The target was an NfeD-like partner-binding family protein from Enterobacteriaceae.

Target sequence: MNTGHSRFKGKEFTLSDDIVNGKGQLLIGDTFWPVETLHNENYPAGTRVIVTDMQGITLKVMTIEDKSENKE

Starting minibinder: SRREEAQRELRELLGDFVDNFRDLVRNGRLRDAMEMFRALAGQAVKAKLPETKRSYARALREMIGALRGDPEHEREAERVLEAAEAA

Co-folded model of the target and the binder:
């Protein structure tokens, strides 16, 4: 019943580096944290992402752009 | 300030890690807990700012505190922290 303990969930970040093969990193404080996308998606630096979960020290992320309907 | 915000973000993330670690220990998942501990100690080695290093050390010590009653794992965690602080 008690799931989702992370207070960091839902926080938005901008990628400073590309995600390649579904893996990348985020700068938090002055250290880089490993991140992974949910379905091995790749995204370029500058993409805005949301942290949705953590597994060990790896942060699971998804893009905010998946929620946008006004791409055109 | 931006530096203060970044440090707050890190401390919030570290609080989540401590909570997750405690849950793993409480549920008897000690191998997973120790893997998490070692990974966080590795992050601490990469920190450059003294304030950041202190934040990591505080979190790691809280995690060691959660291992009270398990002297084997507590001693292992202490060795890992000492090695990380020496690096």
């Amino acid at each position: 019943m008690n799931t989702g303990h992370s207070r960091f969930k839902g926080k938005e970040f901008t990628l400073s580096d590309d995600i390649v093969n579904g893996k990348g990193q985020l700068l938090i404080g002055d250290t880089f944290w490993p991140v992974e996308t949910l379905h091995n998606e790749n995204y370029p630096a500058g993409t805005r992402v949301i942290v949705t979960d953590m597994q060990g020290i790896t942060l699971k992320v998804m893009t905010i752009e998946d929620k946008s309907e006004n791409k055109e | 300030s931006r530096r203060e915000e970044a440090q707050r973000e890190l401390r919030e993330l570290l609080g989540d890690f401590v909570d997750n670690f405690r849950d793993l220990v409480r549920n008897g998942r000690l191998r997973d807990a120790m893997e998490m501990f070692r990974a966080l100690a590795g992050q601490a080695v990469k920190a450059k700012l003294p304030e950041t290093k202190r934040s990591y050390a505080r979190a790691l010590r809280e995690m060691i505190g959660a291992l009270r009653g398990d002297p084997e794992h507590e001693r292992e965690a202490e060795r890992v922290l000492e090695a990380a602080e020496a690096a």

Every structure and outcome described here was predicted by computation, and none was measured.

The first variant swapped A to L at position 47, in a binder loop where alanine only grazed the target's D30 and T31. It ranked worse than the start. Leucine rested against T31, but the backbone of binder residues K48 and L49 lost its hydrogen bonds to D30. The larger side chain probably nudged the loop out of position.

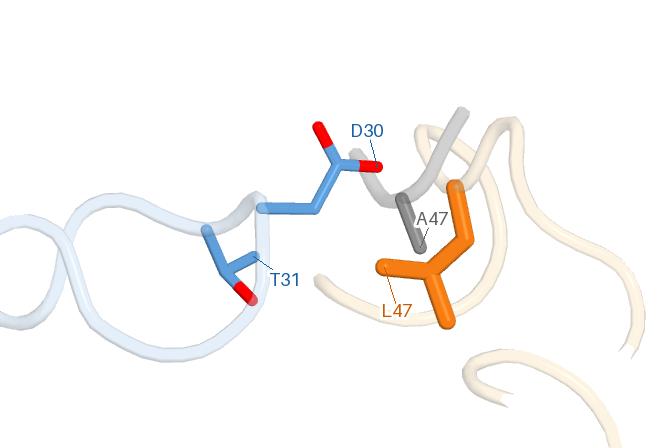
A to L at position 47, with the old side chain gray, the new one orange and the target's D30 and T31 blue. Here and below, any dashes link polar atoms that lie close in one sampled model; some don't hold up in repeat predictions, and the text doesn't count them.

In the binder's first helix, D16 hydrogen-bonded to the target's S6 and the backbone of R7 and F8, formed a salt bridge with R7 and touched M54. Swapping D to Q at position 16 was predicted to be tolerated, but was not kept. Glutamine lay against F8 and M54, which may have offset the lost polar bonds.

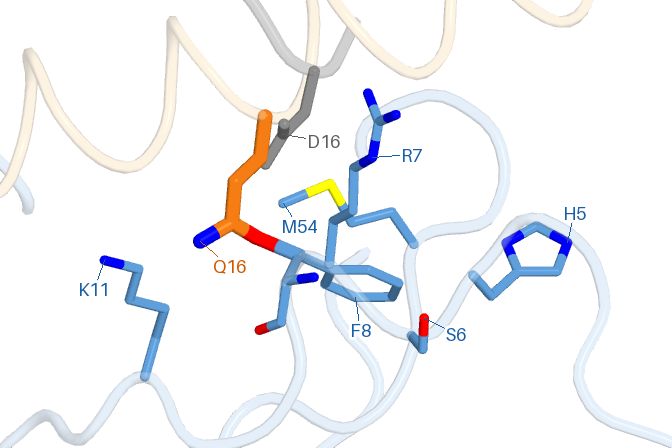
D to Q at position 16, near the target's S6, R7, F8 and M54.

The next swap, E to A at position 12, removed a glutamate that merely brushed the target's F8. The variant came out ahead in the prediction and became the best design so far. Alanine made contact with the target's R7, suggesting that a short side chain fitted here more comfortably than a long, flexible one.

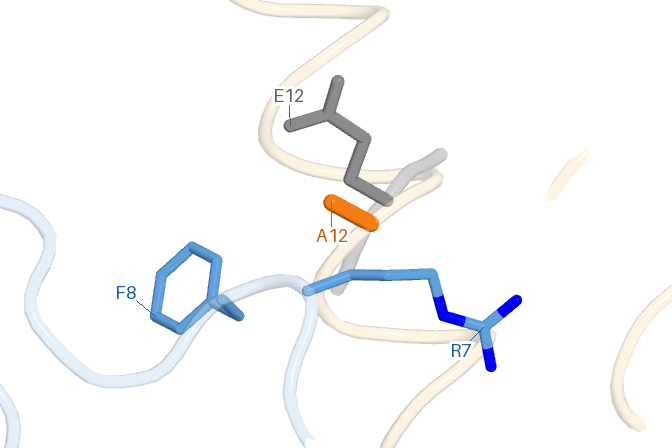
E to A at position 12, beside the target's R7 and F8.

Two swaps were then made together, L to F at position 14 and F to Y at position 17. Both old residues touched the target's W33, and F17 also met M54, G56 and I57. The modelled interface deteriorated sharply. Both new rings reached W33, and tyrosine hydrogen-bonded to the I57 backbone, but the binder's Y56 lost its hydrogen bond to W33. Crowding was a plausible cause, though neither swap could be blamed alone.

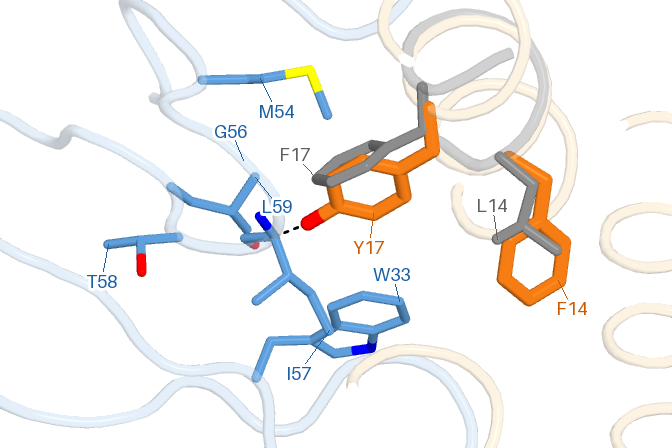
L to F at position 14 and F to Y at position 17, around the target's W33, M54 and I57.

Swapping F to W at position 17 enlarged the ring that lay among the target's W33, M54, G56 and I57. This variant was predicted to bind more weakly. Tryptophan kept most of those partners, but the binder shifted: its L13 left the target's F8, its L14 left W33, and its D16 lost the bond to S6. The site apparently could not take the extra bulk without displacing the helix.

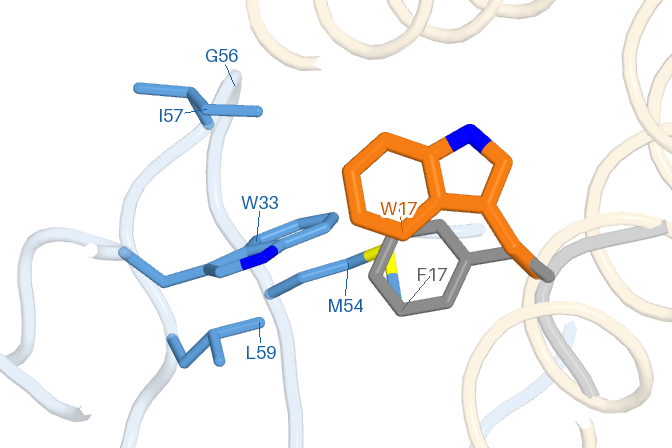
F to W at position 17 near the target's W33, M54 and I57, with the old binder laid onto the new pose.

In the second helix, the binder's Q43 hydrogen-bonded to the backbone of the target's F32 and leaned on I57. With Q to S at position 43, the design ranked far worse. Serine scarcely reached the target's T31 and I57, and the bond was gone. Although polar, it was probably too short to span the distance to the strand.

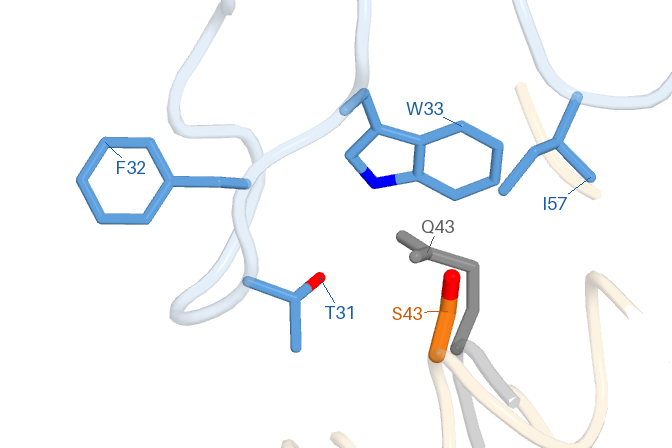
Q to S at position 43, facing the target's T31, F32, W33 and I57.

The swap of L to F at position 10 replaced a leucine resting on the target's I28. It came out behind in the prediction. The ring spread across the target's I28, G29 and W33, while the binder's Y56 lost its hydrogen bond to W33. Wider nonpolar contact seemed not to repay the disturbance to a neighbouring polar bond.

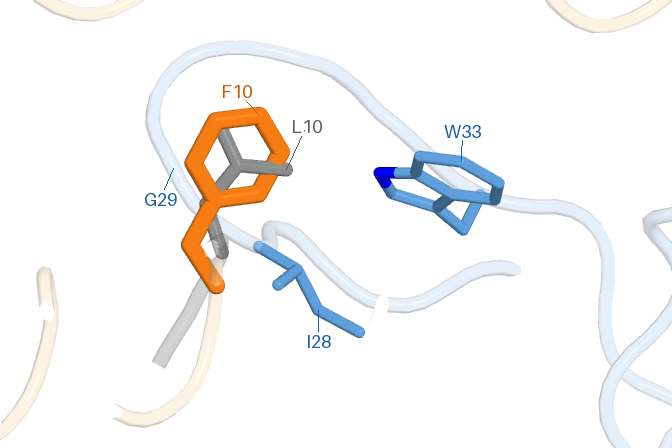
L to F at position 10, against the target's I28, G29 and W33.

Another variant swapped D to F at position 16, where aspartate bonded to the target's loop from S6 to F8. The change was predicted to be damaging. Phenylalanine touched the target's F8 and M54, as glutamine had, and likewise made no hydrogen bonds. A rigid, wholly nonpolar ring may have suited the loop's exposed backbone less well than a flexible amide.

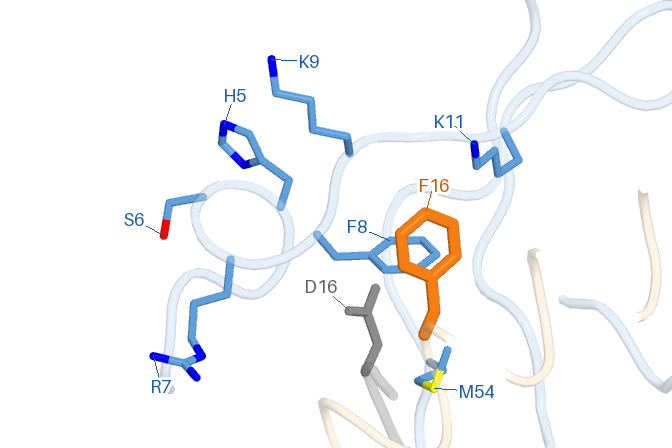
D to F at position 16, near the target's S6, R7, F8 and M54.

The alanine introduced earlier, in contact with the target's R7, was then replaced by swapping A to D at position 12. This variant was predicted to bind more tightly and was carried forward. Aspartate touched both R7 and F8 of the target. It probably offered a negative charge to a basic patch without the length of the original glutamate.

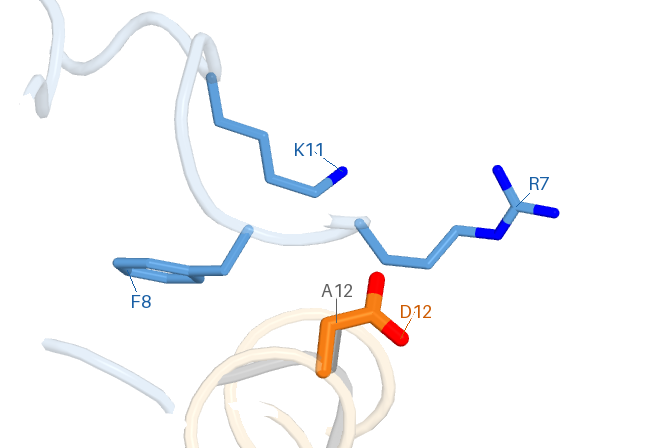
A to D at position 12, among the target's R7, F8 and K11.

The next variant combined F to L at position 17 with T to S at position 52. Phenylalanine had contacted the target's W33, M54 and I57, while threonine, in the third helix, touched and hydrogen-bonded to the target's D30. The modelled interface improved, and both swaps entered the best design so far. Leucine retained W33 and M54, and serine kept the bond to D30. The binder's L13 and M36 also gained contact with the target's L59 and G56, respectively. Smaller side chains may have let the helices settle closer, although the two contributions could not be separated.

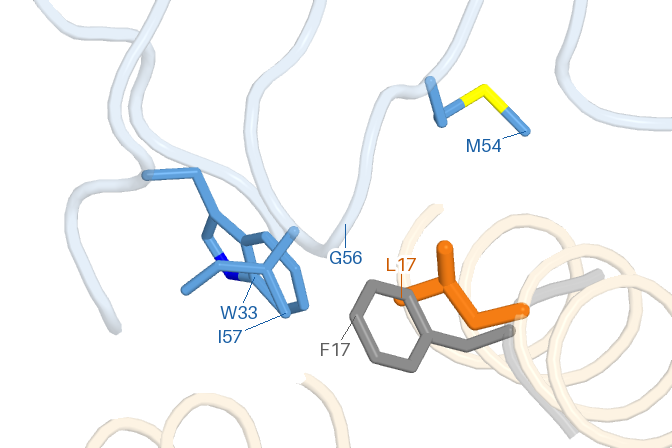
F to L at position 17, beside the target's W33, M54, G56 and I57.

D to N at position 16 was paired with N to S at position 20. The aspartate had bonded to the target's S6 and the backbone of R7 and F8, whereas the old asparagine only skimmed the target's M54. The pair ranked worse. The binder's new N16 bonded instead to the backbone of the target's H5, and its S20 found no lasting partner. Trading away the aspartate's bonds may have been costly, but glutamine had shed them harmlessly, so that explanation was incomplete.

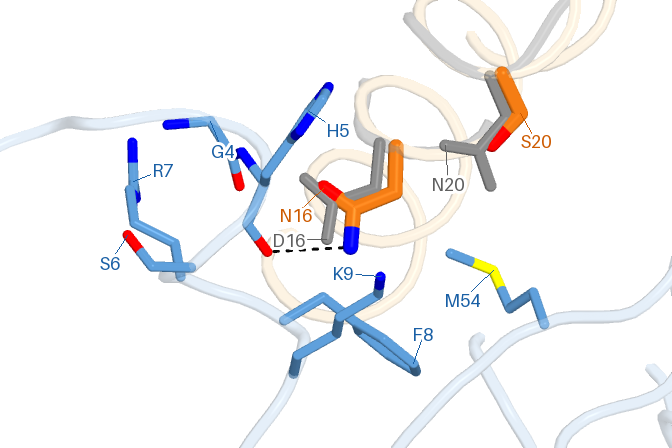
D to N at position 16 and N to S at position 20, near the target's H5, S6, R7, F8 and M54.

The binder's loop residue K48 held the target's D30 through a backbone hydrogen bond. Swapping K to I at position 48 left the ranking essentially unchanged, and lysine stayed. Isoleucine made the same bond, presumably because a main-chain interaction depended little on the side chain.

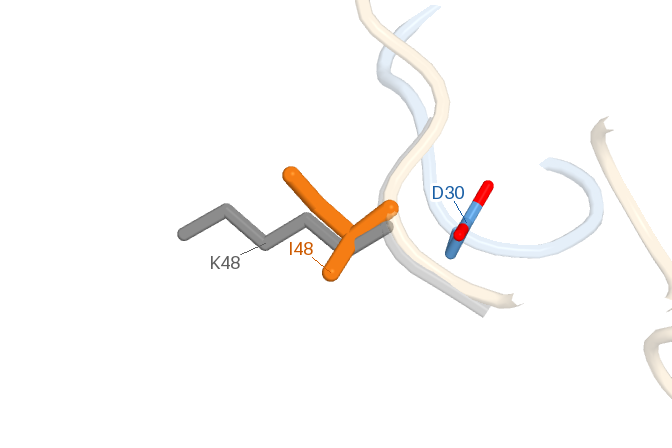
K to I at position 48, next to the target's D30.

In the same loop, A to Q at position 47 replaced the alanine lying at the fringe of the target's D30 and T31. The variant was predicted to bind much more weakly. Glutamine hydrogen-bonded to T31, but the binder's S52 lost its bond to D30, and its L13 and L14 parted from the target's L59 and W33. Together with the leucine result, this suggested little room here for a larger side chain, whether polar or nonpolar.

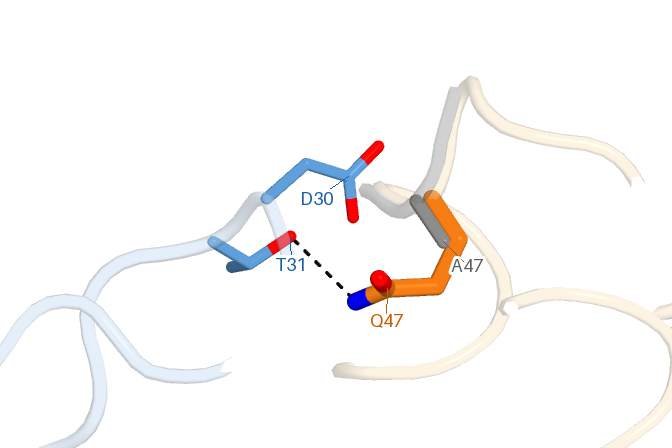
A to Q at position 47, facing the target's D30 and T31.

The binder's L49 both lay against the target's D30 and bonded to it through the backbone. The swap of L to A at position 49 was predicted to be tolerated, without being adopted. Alanine preserved only the hydrogen bond, which implied that the leucine side chain had added little.

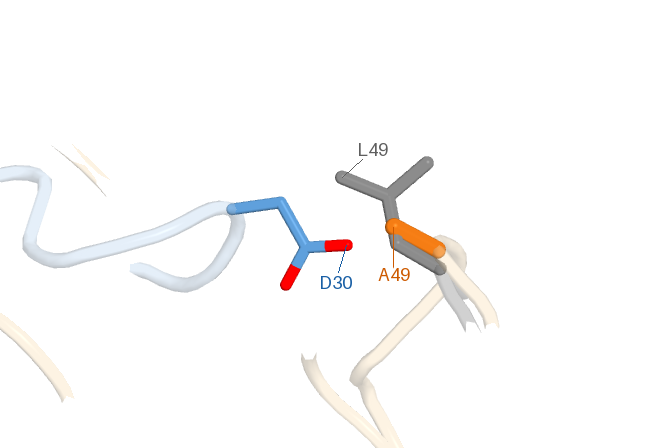
L to A at position 49, beside the target's D30.

D to E at position 32 lengthened a second-helix residue that had no persistent contact with the target. The variant ranked about level with the best design so far and was set aside. Glutamate also stayed clear of the target and carried the same charge, which probably explained the indifference.

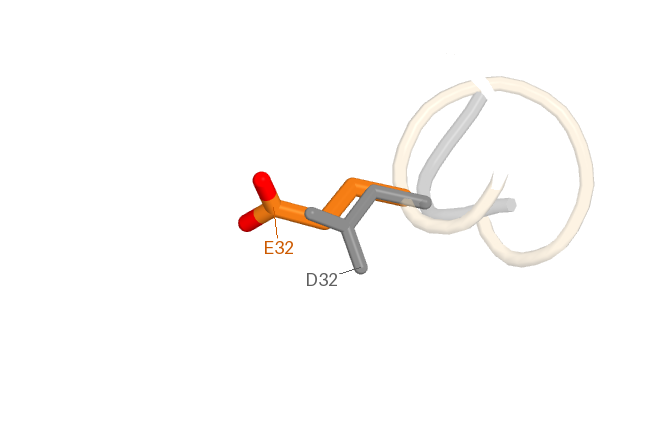
D to E at position 32, with no target residue close enough to be drawn.

L to R at position 13 came together with L to P at position 17. The binder's L13 had nestled among the target's F8, I28, W33, M54 and L59, and its L17 shared W33 and M54. The variant came out far behind in the prediction. Proline kept both partners, but arginine touched only the target's F8 and F13 and lay near the like charge of its K11. New salt bridges from the binder's D16 and D19 to the target's R7 did not compensate. Lost hydrophobic contact, charge repulsion and proline's tendency to break helices could each have contributed.

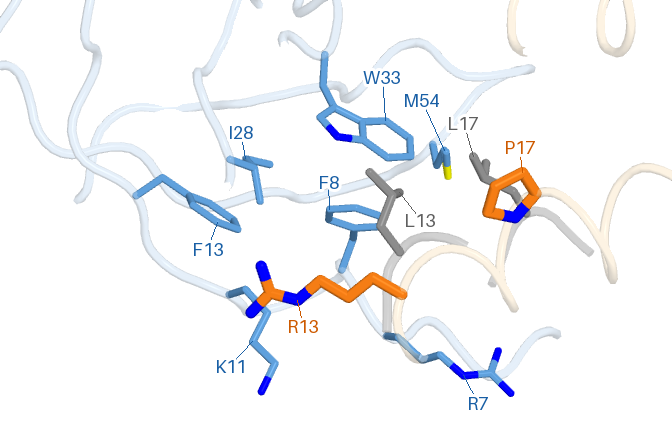
L to R at position 13 and L to P at position 17, among the target's F8, K11, F13, W33 and M54.

Another pair joined K to L at position 46 with E to D at position 62. Lysine had rested on the target's T31, while glutamate had no regular partner on the target. The modelled interface was about as good as before, and neither swap was retained. Leucine still touched T31 and aspartate remained out of contact, so the lysine's charge appeared dispensable.

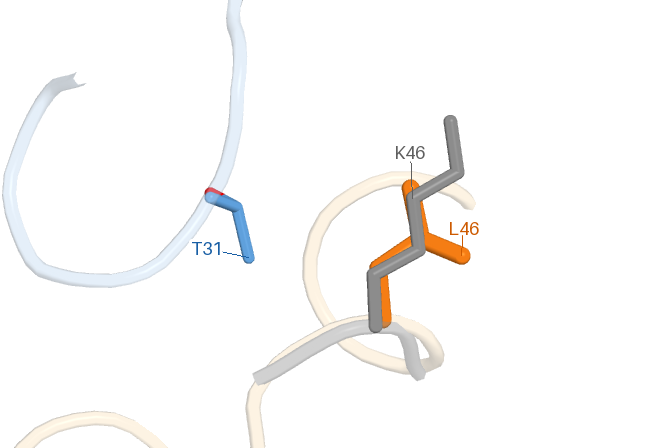
K to L at position 46, against the target's T31.

Q to W at position 43 replaced the glutamine that bonded to the target's F32 backbone and by now touched both W33 and I57. The swap was predicted to be damaging. Tryptophan covered the target's W33, P34 and I57 but lacked the backbone bond, and the binder's L13 lost contact with the target's M54. As with serine, the missing bond was the likely cost, perhaps softened here by the ring's broader contact.

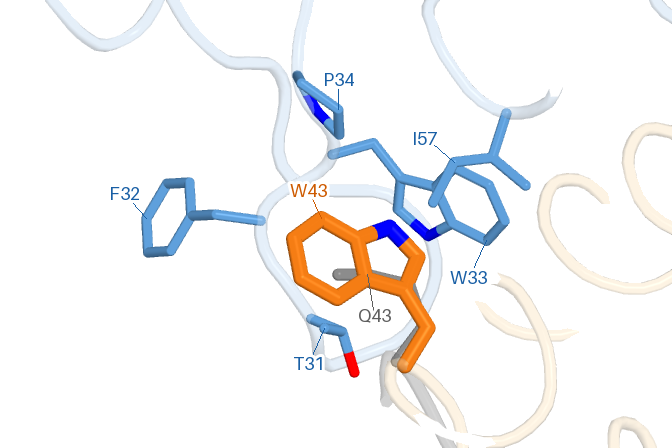
Q to W at position 43, near the target's F32, W33, P34 and I57.

L to S at position 49 was combined with S to D at position 55. Leucine had touched the target's D30 and bonded to it through the backbone, while the old serine made no consistent target contact. The variant ranked about the same and was not taken up. The backbone bond survived and the binder's K48 came against D30, again suggesting that the main chain mattered most at position 49.

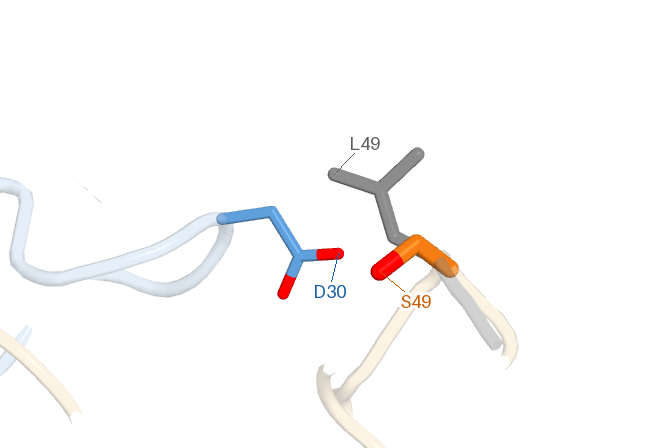
L to S at position 49, next to the target's D30.

The best design overall carried E to D at position 12, reached by way of alanine, F to L at position 17 and T to S at position 52. It ranked far better than the start, and its confidently predicted interface included a salt bridge from its D12 to the target's K11.

Final sequence: SRREEAQRELRDLLGDLVDNFRDLVRNGRLRDAMEMFRALAGQAVKAKLPESKRSYARALREMIGALRGDPEHEREAERVLEAAEAA

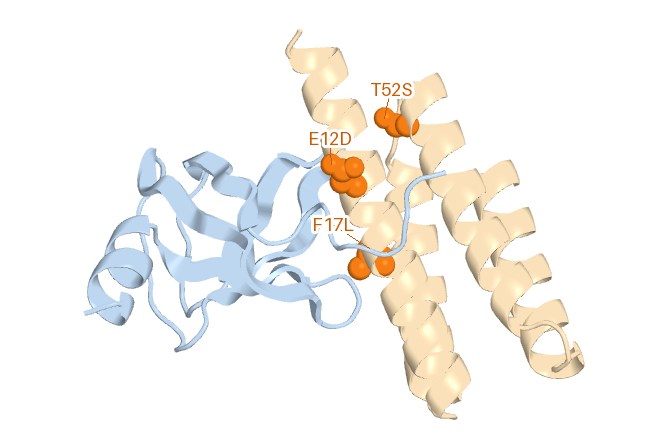
The final complex, with the target pale blue, the binder pale orange and the side chains that differ from the start as orange spheres.

The predictions favoured leucines at binder positions 10, 13, 14 and 17, covering the target's hydrophobic surface around F8, I28, W33, M54 and L59. Variants that enlarged these residues to aromatic rings, or introduced arginine and proline together, fell behind. Beside that patch, the target's stretch from S6 to K11 was best served by a short acidic residue at binder position 12 and by aspartate, or about equally glutamine, at position 16, where phenylalanine was unwelcome.

Along the target's D30 to W33, the models favoured hydrogen bonds: glutamine at binder position 43 to reach the F32 backbone, Y56 to engage T31 and W33, and S52 with the backbone of positions 48 and 49 to hold D30. Binder side chains at 46, 48 and 49 could vary, but position 47 was best left small. The swaps to avoid were chiefly those that gained a local contact while disturbing these bonds or the neighbouring hydrophobic fit.